# Side-chain replacements in an antibody Fv against a Sphingomonas RelE/ParE toxin

The target was a type II toxin-antitoxin system RelE/ParE family toxin from an unclassified Sphingomonas, possibly a single domain of it: MVRVELSNEAFVDLDEIASYSIAMFGVDVADAYVSELHKAFALLSEFPELGVLVAELKRRPRCLPCGRHRIFYRYEDDIVLVIRVLHHAMDPRQWLD

The starting antibody Fv was: VH: QVQLVQSGAEVKKPGSSVKVSCKASGYIFELFNMHWVRQAPGQGLEWMGWIMPLLGFTQYNEKFKGRVTITADKSTSTAYMELSSLRSEDTAVYYCAREEDYYLYWGQGTTVTVSS VL: DIQMTQSPSSLSASVGDRVTITCKASQNISNSLAWYQQKPGKAPKSLISSNNILQSGVPSRFSGSGSGTDFTLTISSLQPEDFATYFCQQLYSYYDTFGQGTKVEIK

Predicted structure:
């Protein structure tokens, strides 16, 4: 199993998702949704190449869809680095370095 | 090529349950949300819920919460929708639909008729 | 829930006419809107994703525009095969909703 790490930006993304979900759908829905995102990160430790390579983006990230979000990450040197967790309506070119 | 093939038409009595299947092929079943949408005769489209097959995570329309159960079997790439306590108002065509990049790809539909 | 209000509910037009169908969201959905065409007895068919991206095999006379809360499907020159019902859908929320549909009839 490989180590999964979150960038500072990905941590902020998760905090914003939790806050939005609580405001819109309540604590129970928000807790369940955020828990599913964390389970997806755990799957990446077992299957780091599960996400599809997005070669046309800068830094060539992999993308794993989860619910209404997309997990953008890189897998290098036996480490999965989660770069961003973006709502699927967000343009990844605008929000990725 | 993406294909969604649904189970055949059903005639049911009020108070019973129906379970409609949707077999998917041509894509990685686990990675995309599967929706269930129904359409009563002469009416619009009504979203029932979705499942993320990878994790079994579901979201339901509150109208159906308590009566609908959406499941997925990853080993057979098949999604299921079960609706219990059927009423005549549940007579509709039931569609599975795979979510991809801000749109749905639809199965052929399954007609469920609820009559005494 | 995000409400989707479609107008008109029906319209009649002649071949060659420019047809405009609108869809209004009760809150900002960014570009997370799809348009579908449904002919009698058939499943809906995707026309446009992400507000303005034409799906493969869809004629160029179809276009989508708008953003945020106000969206438009345009058929620049109506053809006989465009007789159908059209639906918008938002895919922004954790809960999906559809517009009530617009029936397009050919005079």
């Amino acid at each position: 199993m490989v180590r999964v790490e979150l960038s500072n930006e990905a941590f902020v993304d998760l905090d914003e998702i939790a806050s939005y979900s609580i405001a819109m759908f309540g604590v129970d829905v928000a807790d369940a949704y955020v828990s599913e995102l964390h389970k997806a990160f755990a799957l990446l430790s077992e299957f780091p190449e599960l996400g599809v390579l997005v070669a046309e983006l800068k830094r060539r990230p992999r993308c794993l869809p989860c619910g209404r979000h997309r997990i953008f990450y890189r897998y290098e040197d036996d480490i999965v680095l989660v770069i961003r967790v973006l709502h699927h309506a967000m343009d990844p070119r605008q929000w990725l370095d | 090529q993406v294909q969604l093939v649904q189970s055949g038409a059903e005639v049911k009595k009020p108070g019973s349950s129906v379970k409609v299947s949707c077999k998917a092929s041509g894509y990685i079943f686990e990675l995309f949300n599967m929706h269930w949408v129904r359409q009563a005769p002469g009416q619009g489209l009504e979203w029932m819920g979705w499942i993320m097959p990878l994790l079994g995570f579901t979201q339901y329309n509150e109208k159906f919460k308590g009566r609908v159960t959406i499941t997925a079997d990853k080993s057979t790439s098949t999604a299921y929708m079960e609706l219990s306590s059927l009423r005549s108002e549940d007579t509709a065509v039931y569609y599975c639909a795979r979510e991809e990049d801000y749109y749905l790809y639809w199965g052929q539909g399954t007609t469920v008729t609820v009559s005494s | 829930d995000i409400q989707m209000t479609q107008s008109p509910s029906s319209l009649s037009a002649s071949v060659g006419d420019r047809v405009t169908i609108t869809c209004k969201a009760s809150q900002n959905i960014s570009n997370s809107l799809a348009w579908y065409q449904q002919k009698p007895g058939k499943a809906p068919k995707s026309l446009i994703s992400s507000n303005n991206i034409l799906q493969s095999g869809v004629p160029s006379r179809f276009s989508g525009s708008g953003s945020g809360t106000d969206f438009t499907l345009t058929i620049s020159s109506l053809q006989p095969e465009d007789f159908a019902t059209y639906f918008c859908q938002q895919l922004y929320s954790y809960y999906d909703t559809f517009g009530q549909g617009t029936k397009v009839e050919i005079k």

The site on the toxin combined helical residues, including Phe25, Tyr33, Glu36 and Leu43, with a strand ending at Cys66 and loops carrying Gly67, Arg68 and His88. CDR-H2 lay across the helical surface and Cys66, while CDR-H3 and CDR-L3 converged on Arg68 and His88. Numbering is sequential along each chain.

All structures and binding effects here were computed, and none has been checked by experiment. Each mutant was compared with the template, meaning the best design up to that point.

## Heavy-chain E99W

E99W was predicted to bind far worse. Heavy-chain Glu99, in CDR-H3, had formed a salt bridge with the toxin's Arg68, and the mutant gave no reliable pose. Replacing a carboxylate with a bulky neutral ring probably cost that pairing and may have crowded the site.

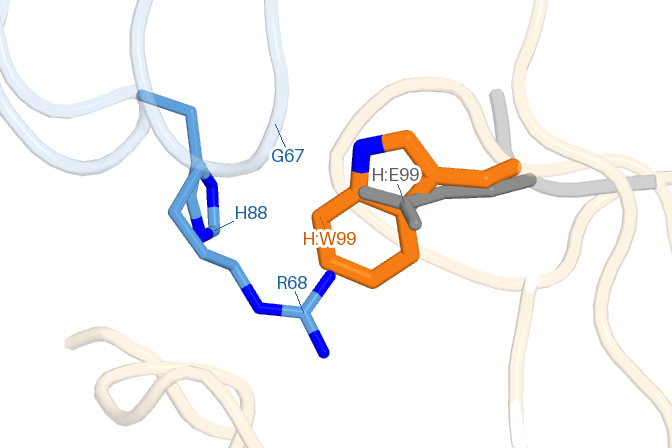
Heavy-chain E99W near Gly67, Arg68 and His88, with the old side chain gray, the new one orange and target residues blue. The close-ups each come from a single predicted structure, whose polar contacts are dashed; the description keeps to bonds found in a majority of the models.

## Heavy-chain F57Y

F57Y ranked better and became the template. In CDR-H2, the tyrosine lay against the toxin's Ala32, Tyr33 and Glu36, just as phenylalanine had, and light-chain Tyr94 gained a contact with target His69. A hydroxyl may suit this partly polar surface, but no new hydrogen bond from it explained the gain.

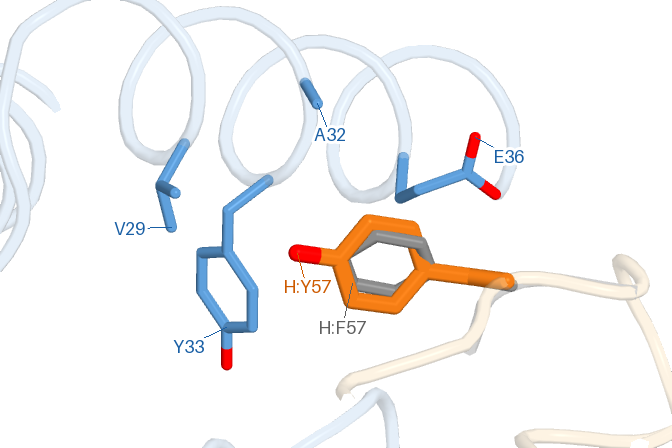
Heavy-chain F57Y with target Val29, Ala32, Tyr33 and Glu36.

## Heavy-chain H35Q + E99Q, light-chain Y92S

This mutant was expected to be a much weaker binder. Heavy-chain Gln99 kept a hydrogen bond to target His88 but lost the Arg68 salt bridge, while Gln35, like the histidine, only grazed Arg68. Light-chain Ser92 gained a hydrogen bond to target Tyr20 but gave up packing on His87 and Ala89. Heavy-chain Tyr102 also lost its bond to the His88 backbone. The missing charge and ring were both plausible causes.

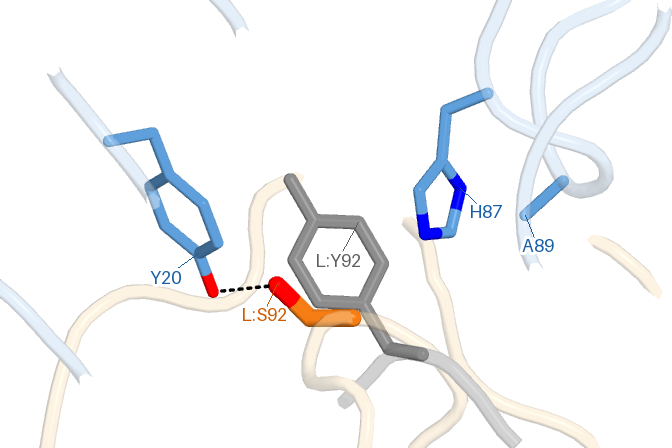
Light-chain Y92S with target Tyr20, His87 and Ala89.

## Light-chain Y92S

On its own, Y92S ranked worse. This CDR-L3 position kept its backbone hydrogen bond to the toxin's His87, but serine lacked the ring that had covered His87 and Ala89, which suggested that the packing mattered. The drop was smaller than in the preceding mutant, implicating the heavy-chain replacements there as well.

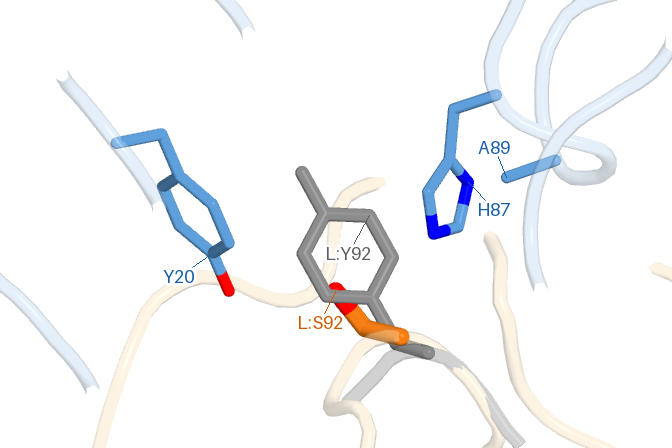
Light-chain Y92S beside target Tyr20, His87 and Ala89.

## Heavy-chain M52L

M52L was predicted to bind worse. Both side chains rested on the toxin's Cys66, but nearby heavy-chain Leu55 lost its contact with target Ala40. In this template, the branched leucine may have shifted how CDR-H2 sat.

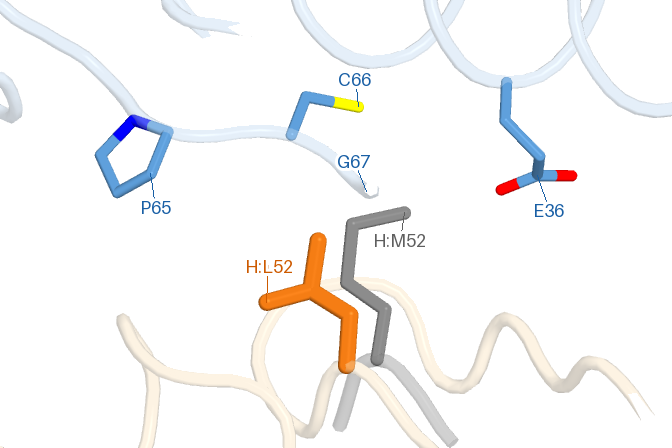
Heavy-chain M52L with target Glu36, Pro65, Cys66 and Gly67.

## Heavy-chain N33L + Y57W, light-chain Y94L

These replacements left the ranking about the same, and the template was kept. Heavy-chain Trp57 left target Ala32 but reached from Tyr33 and Glu36 across to Cys66 and Gly67. Heavy-chain Leu33, in CDR-H1, lost asparagine's hydrogen bond to the Gly67 backbone. Light-chain Leu94 still covered the toxin's Phe25 and Tyr33, without tyrosine's hydrogen bond to Ser21 or its packing on Arg68 and His69. Gains and losses may have cancelled.

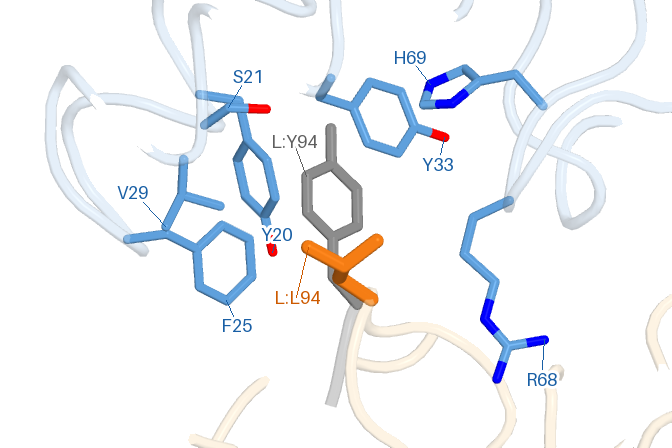
Light-chain Y94L with target Ser21, Phe25, Tyr33, Arg68 and His69.

## Heavy-chain E99Q, light-chain Y94E + D96G

The mutant ranked far worse and could not be placed confidently. Heavy-chain Glu99 and light-chain Asp96 had supplied both salt bridges to target Arg68, and both charges were gone. The new glutamate at light-chain 94 was probably also a poor partner for the toxin's aromatic Phe25 and Tyr33.

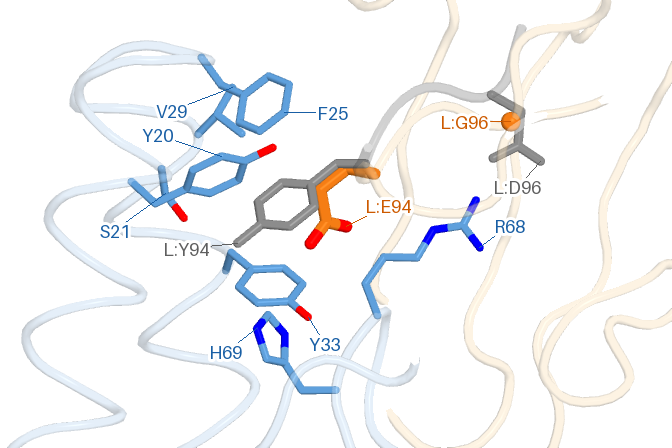
Light-chain Y94E + D96G, laid onto the template's pose, with target Phe25, Tyr33 and Arg68.

## Heavy-chain L31Y + N33S + E99Q, light-chain Y94M

Much weaker binding was predicted, with no dependable pose. Heavy-chain Leu31 had only brushed the toxin's Leu50, Leu64 and Pro65, whereas Asn33 had bonded to the Gly67 backbone and light-chain Tyr94 had covered Phe25 and Tyr33. The loss of heavy-chain Glu99's charge was again a likely contributor, though not separable from the rest.

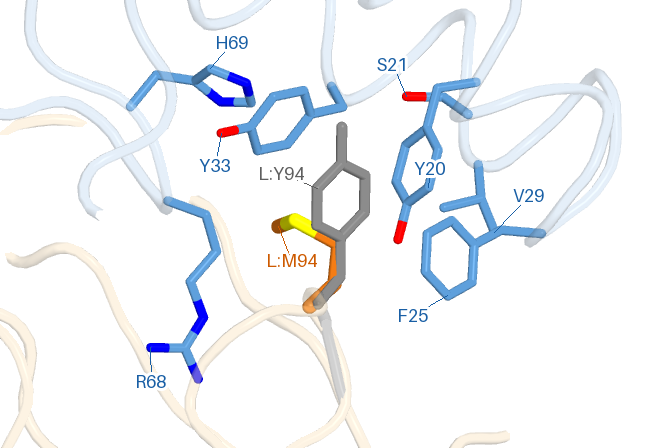
Light-chain Y94M, laid onto the template's pose, with target Ser21, Phe25 and Tyr33.

## Heavy-chain L31K + N33S, light-chain Y94G + Y95R

This combination ranked far worse, and its placement was uncertain. Light-chain Tyr94 and Tyr95 had both lain against target Phe25, and glycine and arginine probably covered it poorly. The heavy-chain replacements put a charge near the toxin's hydrophobic Leu50 and shortened the side chain that had reached Gly67.

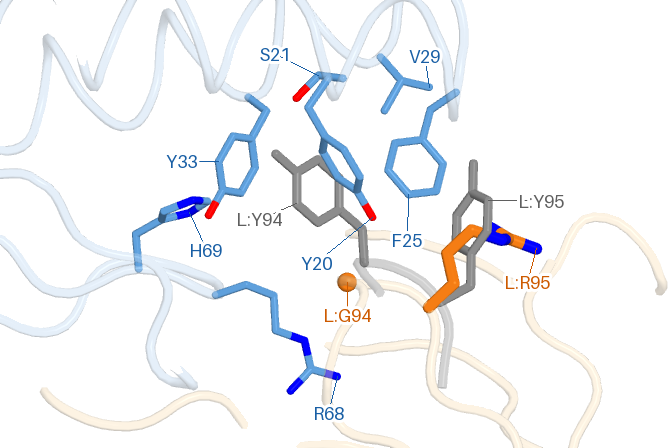
Light-chain Y94G + Y95R, laid onto the template's pose, with target Phe25, Tyr33 and Arg68.

## Heavy-chain W50F + Y57H, light-chain S32M + L91F

The mutant was expected to bind far worse and found no convincing pose. Two heavy-chain rings shrank: Trp50, which had lain on target Gly67, and Tyr57, which had met Tyr33 and Glu36. Two light-chain residues near target His88 grew: the lightly touching Ser32, and Leu91, which had bonded through its backbone. Either lost coverage or crowding could have been responsible.

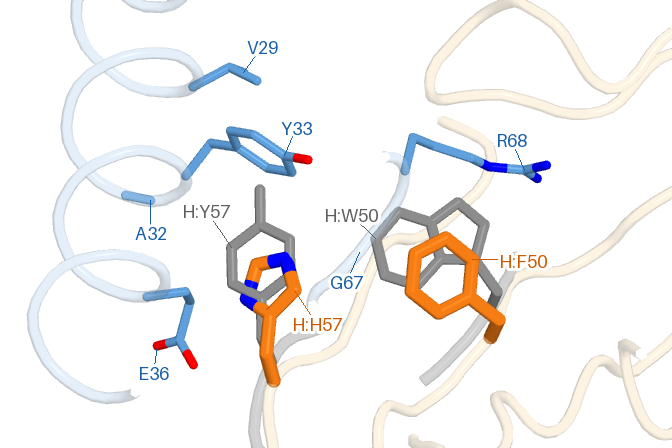
Heavy-chain Y57H + W50F with target Tyr33, Glu36, Gly67 and Arg68.

## Heavy-chain L54V + Y57V, light-chain Y94T

These replacements ranked far worse, leaving no reliable model of the complex. Heavy-chain Leu54 had touched the toxin's Leu43 and Leu50, and the two tyrosines had both contacted its Tyr33. The short, beta-branched substitutes probably could not reach those surfaces.

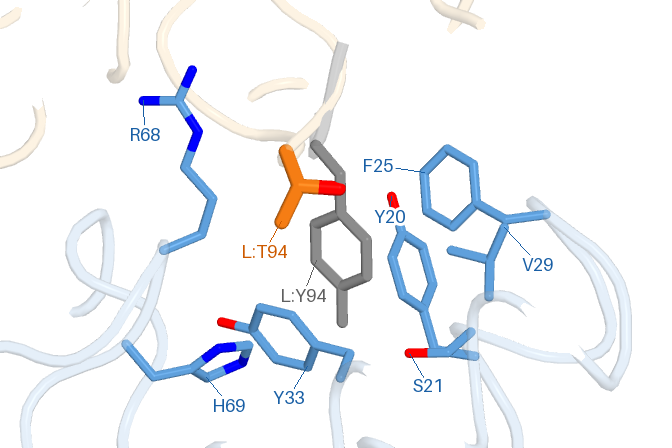
Light-chain Y94T, laid onto the template's pose, with target Ser21, Phe25 and Tyr33.

## Heavy-chain W50G + L55D + Y102I, light-chain S93T

A far weaker binder was predicted, without a settled pose. On the heavy chain, glycine removed the ring over target Gly67, and isoleucine removed the tyrosine that had bonded to and rested on His88. Aspartate put a charge where Leu55 had met the toxin's Lys39, Ala40 and Leu43, a patch hydrophobic enough that it may have disfavored it. Light-chain Ser93 had bonded to Arg68 through its backbone, so threonine's effect was unclear.

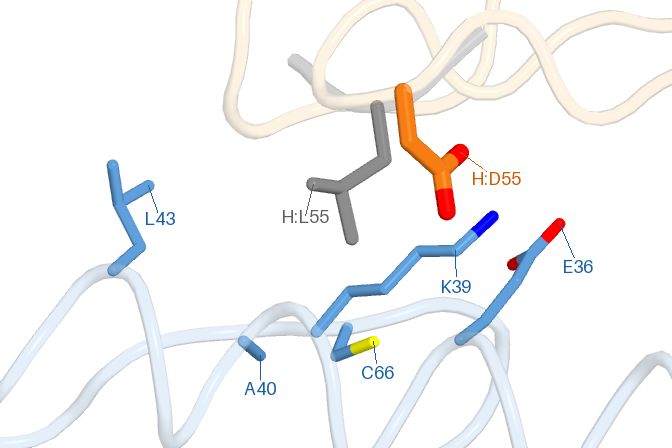
Heavy-chain L55D with target Glu36, Lys39, Ala40 and Leu43.

## Heavy-chain L55R + Y57R, light-chain Y92F + Y94R

This mutant ranked far worse and had no trustworthy placement. Three arginines replaced packing residues, with heavy-chain 55 near target Lys39 and light-chain 94 near Arg68, so repulsion was plausible despite Glu36 lying by heavy-chain 57. Light-chain Y92F retained a ring at the position facing target His87 and could not be judged separately.

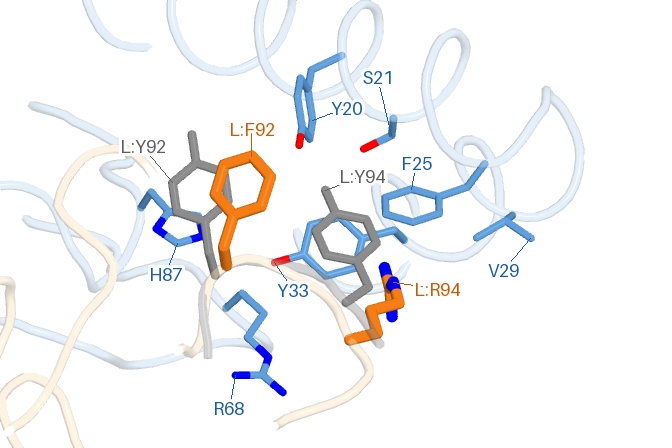
Light-chain Y94R + Y92F with target Phe25, Tyr33, Arg68 and His87.

## Heavy-chain I28N + Y57W, light-chain N51G + Y94L

The mutant was predicted to bind better, and all four replacements entered the template. Heavy-chain Trp57 again spanned the toxin's Tyr33, Glu36, Cys66 and Gly67, and light-chain Leu94 covered Phe25 and Tyr33 without the bond to Ser21. Heavy-chain 28 and light-chain 51 made no consistent target contact before or after.

Y57W + Y94L had earlier been neutral alongside N33L. Keeping heavy-chain Asn33, or indirect effects of I28N and N51G on the loops, could have made the difference.

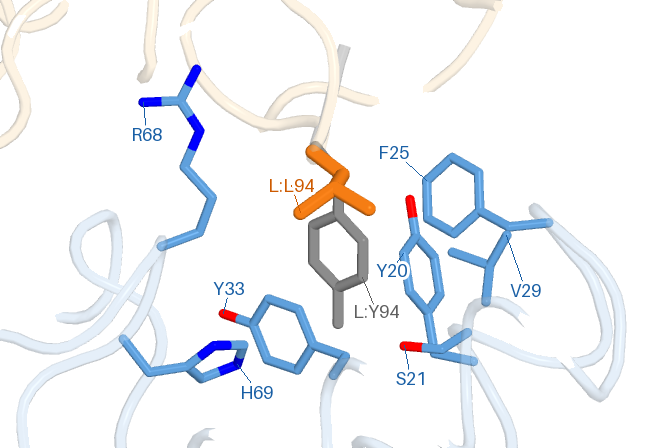
Light-chain Y94L among target Ser21, Phe25, Tyr33, Arg68 and His69.

## Heavy-chain F32H + N33L + M52L

F32H + N33L + M52L ranked better and was carried forward. Heavy-chain position 32 stayed clear of the toxin, Leu52 kept the contact with target Cys66, and Leu33 gave up the Gly67 hydrogen bond for a glancing touch on Gly67 and Arg68. Light-chain Leu91 gained a backbone hydrogen bond to Arg68.

Since M52L alone had ranked worse, its effect apparently depended on its neighbors, which now included heavy-chain Leu33 and Trp57. The contacts did not single out a cause.

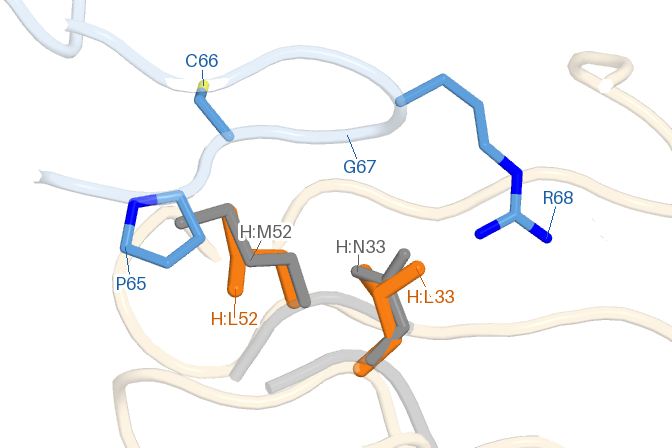
Heavy-chain M52L + N33L with target Pro65, Cys66, Gly67 and Arg68.

## Light-chain S30V + L91I + Y92S + S93I

This mutant was expected to be a much weaker binder. In the light chain, Ile91 and Ile93 made nonpolar contacts but lost their positions' backbone hydrogen bonds to target Arg68 and, for 91, His88. Ser92 bonded to Arg68 instead of His87 and no longer covered His87 and Ala89, while Val30 lost a faint touch on Ala89. Heavy-chain Leu55 also left target Lys39 and Ala40. CDR-L3 had probably shifted, and the new contacts did not compensate.

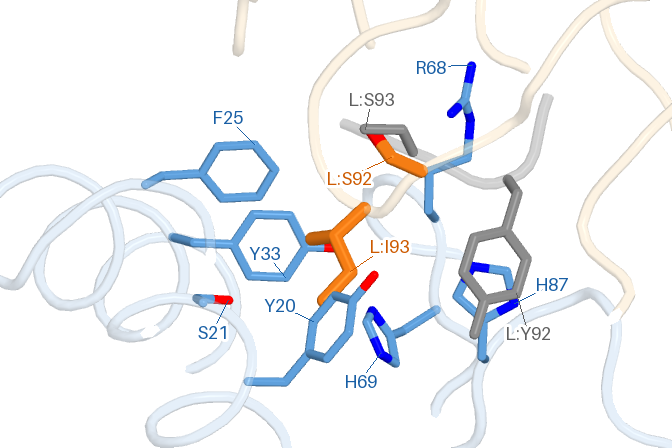
Light-chain S93I + Y92S with target Tyr20, Tyr33, Arg68, His69 and His87.

## Heavy-chain E99Y, light-chain Y92G + Y95D

The ranking was far worse, and no pose was well supported. The replacements removed heavy-chain Glu99's charge beside target Arg68, along with the light-chain rings on His87, Ala89 and Phe25. Any of these losses could have contributed.

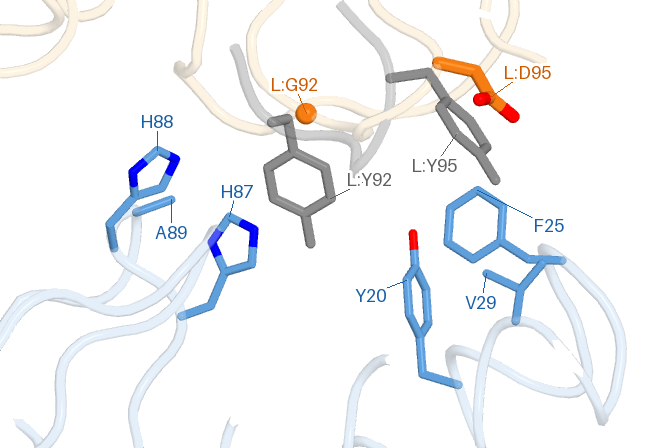
Light-chain Y92G + Y95D, laid onto the template's pose, with target Phe25, His87, His88 and Ala89.

## The final design and the target's preferences

The best design overall was: VH: QVQLVQSGAEVKKPGSSVKVSCKASGYNFELHLMHWVRQAPGQGLEWMGWILPLLGWTQYNEKFKGRVTITADKSTSTAYMELSSLRSEDTAVYYCAREEDYYLYWGQGTTVTVSS VL: DIQMTQSPSSLSASVGDRVTITCKASQNISNSLAWYQQKPGKAPKSLISSGNILQSGVPSRFSGSGSGTDFTLTISSLQPEDFATYFCQQLYSLYDTFGQGTKVEIK

It carried heavy-chain I28N + F32H + N33L + M52L + F57W and light-chain N51G + Y94L. It was predicted to bind far better than the starting Fv, with a confidently modeled interface.

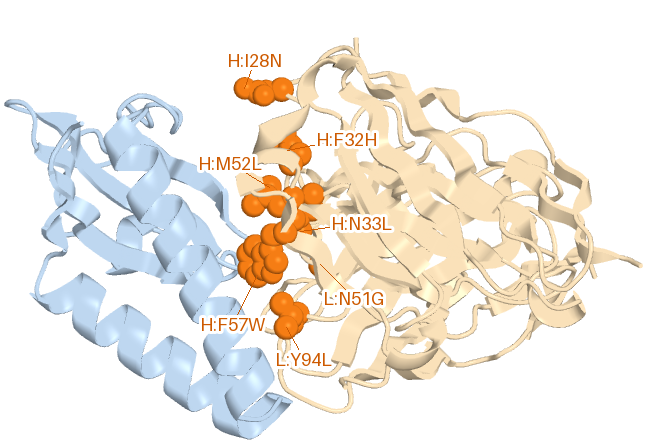
The final complex, with the target pale blue, the binder pale orange and side chains that differ from the start as orange spheres.

The predictions favored acidic partners for the toxin's Arg68, supplied by heavy-chain Glu99 and light-chain Asp96. Every mutant lacking Glu99 ranked far worse, although Asp96 was never replaced alone. They also favored a CDR-L3 whose backbone at positions 91 to 93 bonded to target Arg68, His87 and His88, with a ring at 92 covering His87 and Ala89. Heavy-chain Tyr102 rested on target His88 and hydrogen-bonded to its backbone and to Arg70.

Around this polar center, the preferred side chains were hydrophobic. Light-chain Leu94 and Tyr95 covered target Phe25. In the heavy chain, Trp50 and Leu52 met the toxin's Gly67 and Cys66, Leu54 and Leu55 met the patch around Leu43, and a large aromatic at 57 lay against Tyr33 and Glu36.

On this evidence, much of it from combined replacements, the things to avoid were neutralizing the partners of Arg68, putting charged or very small residues at the packing positions, and trading CDR-L3's backbone hydrogen bonds for bulk.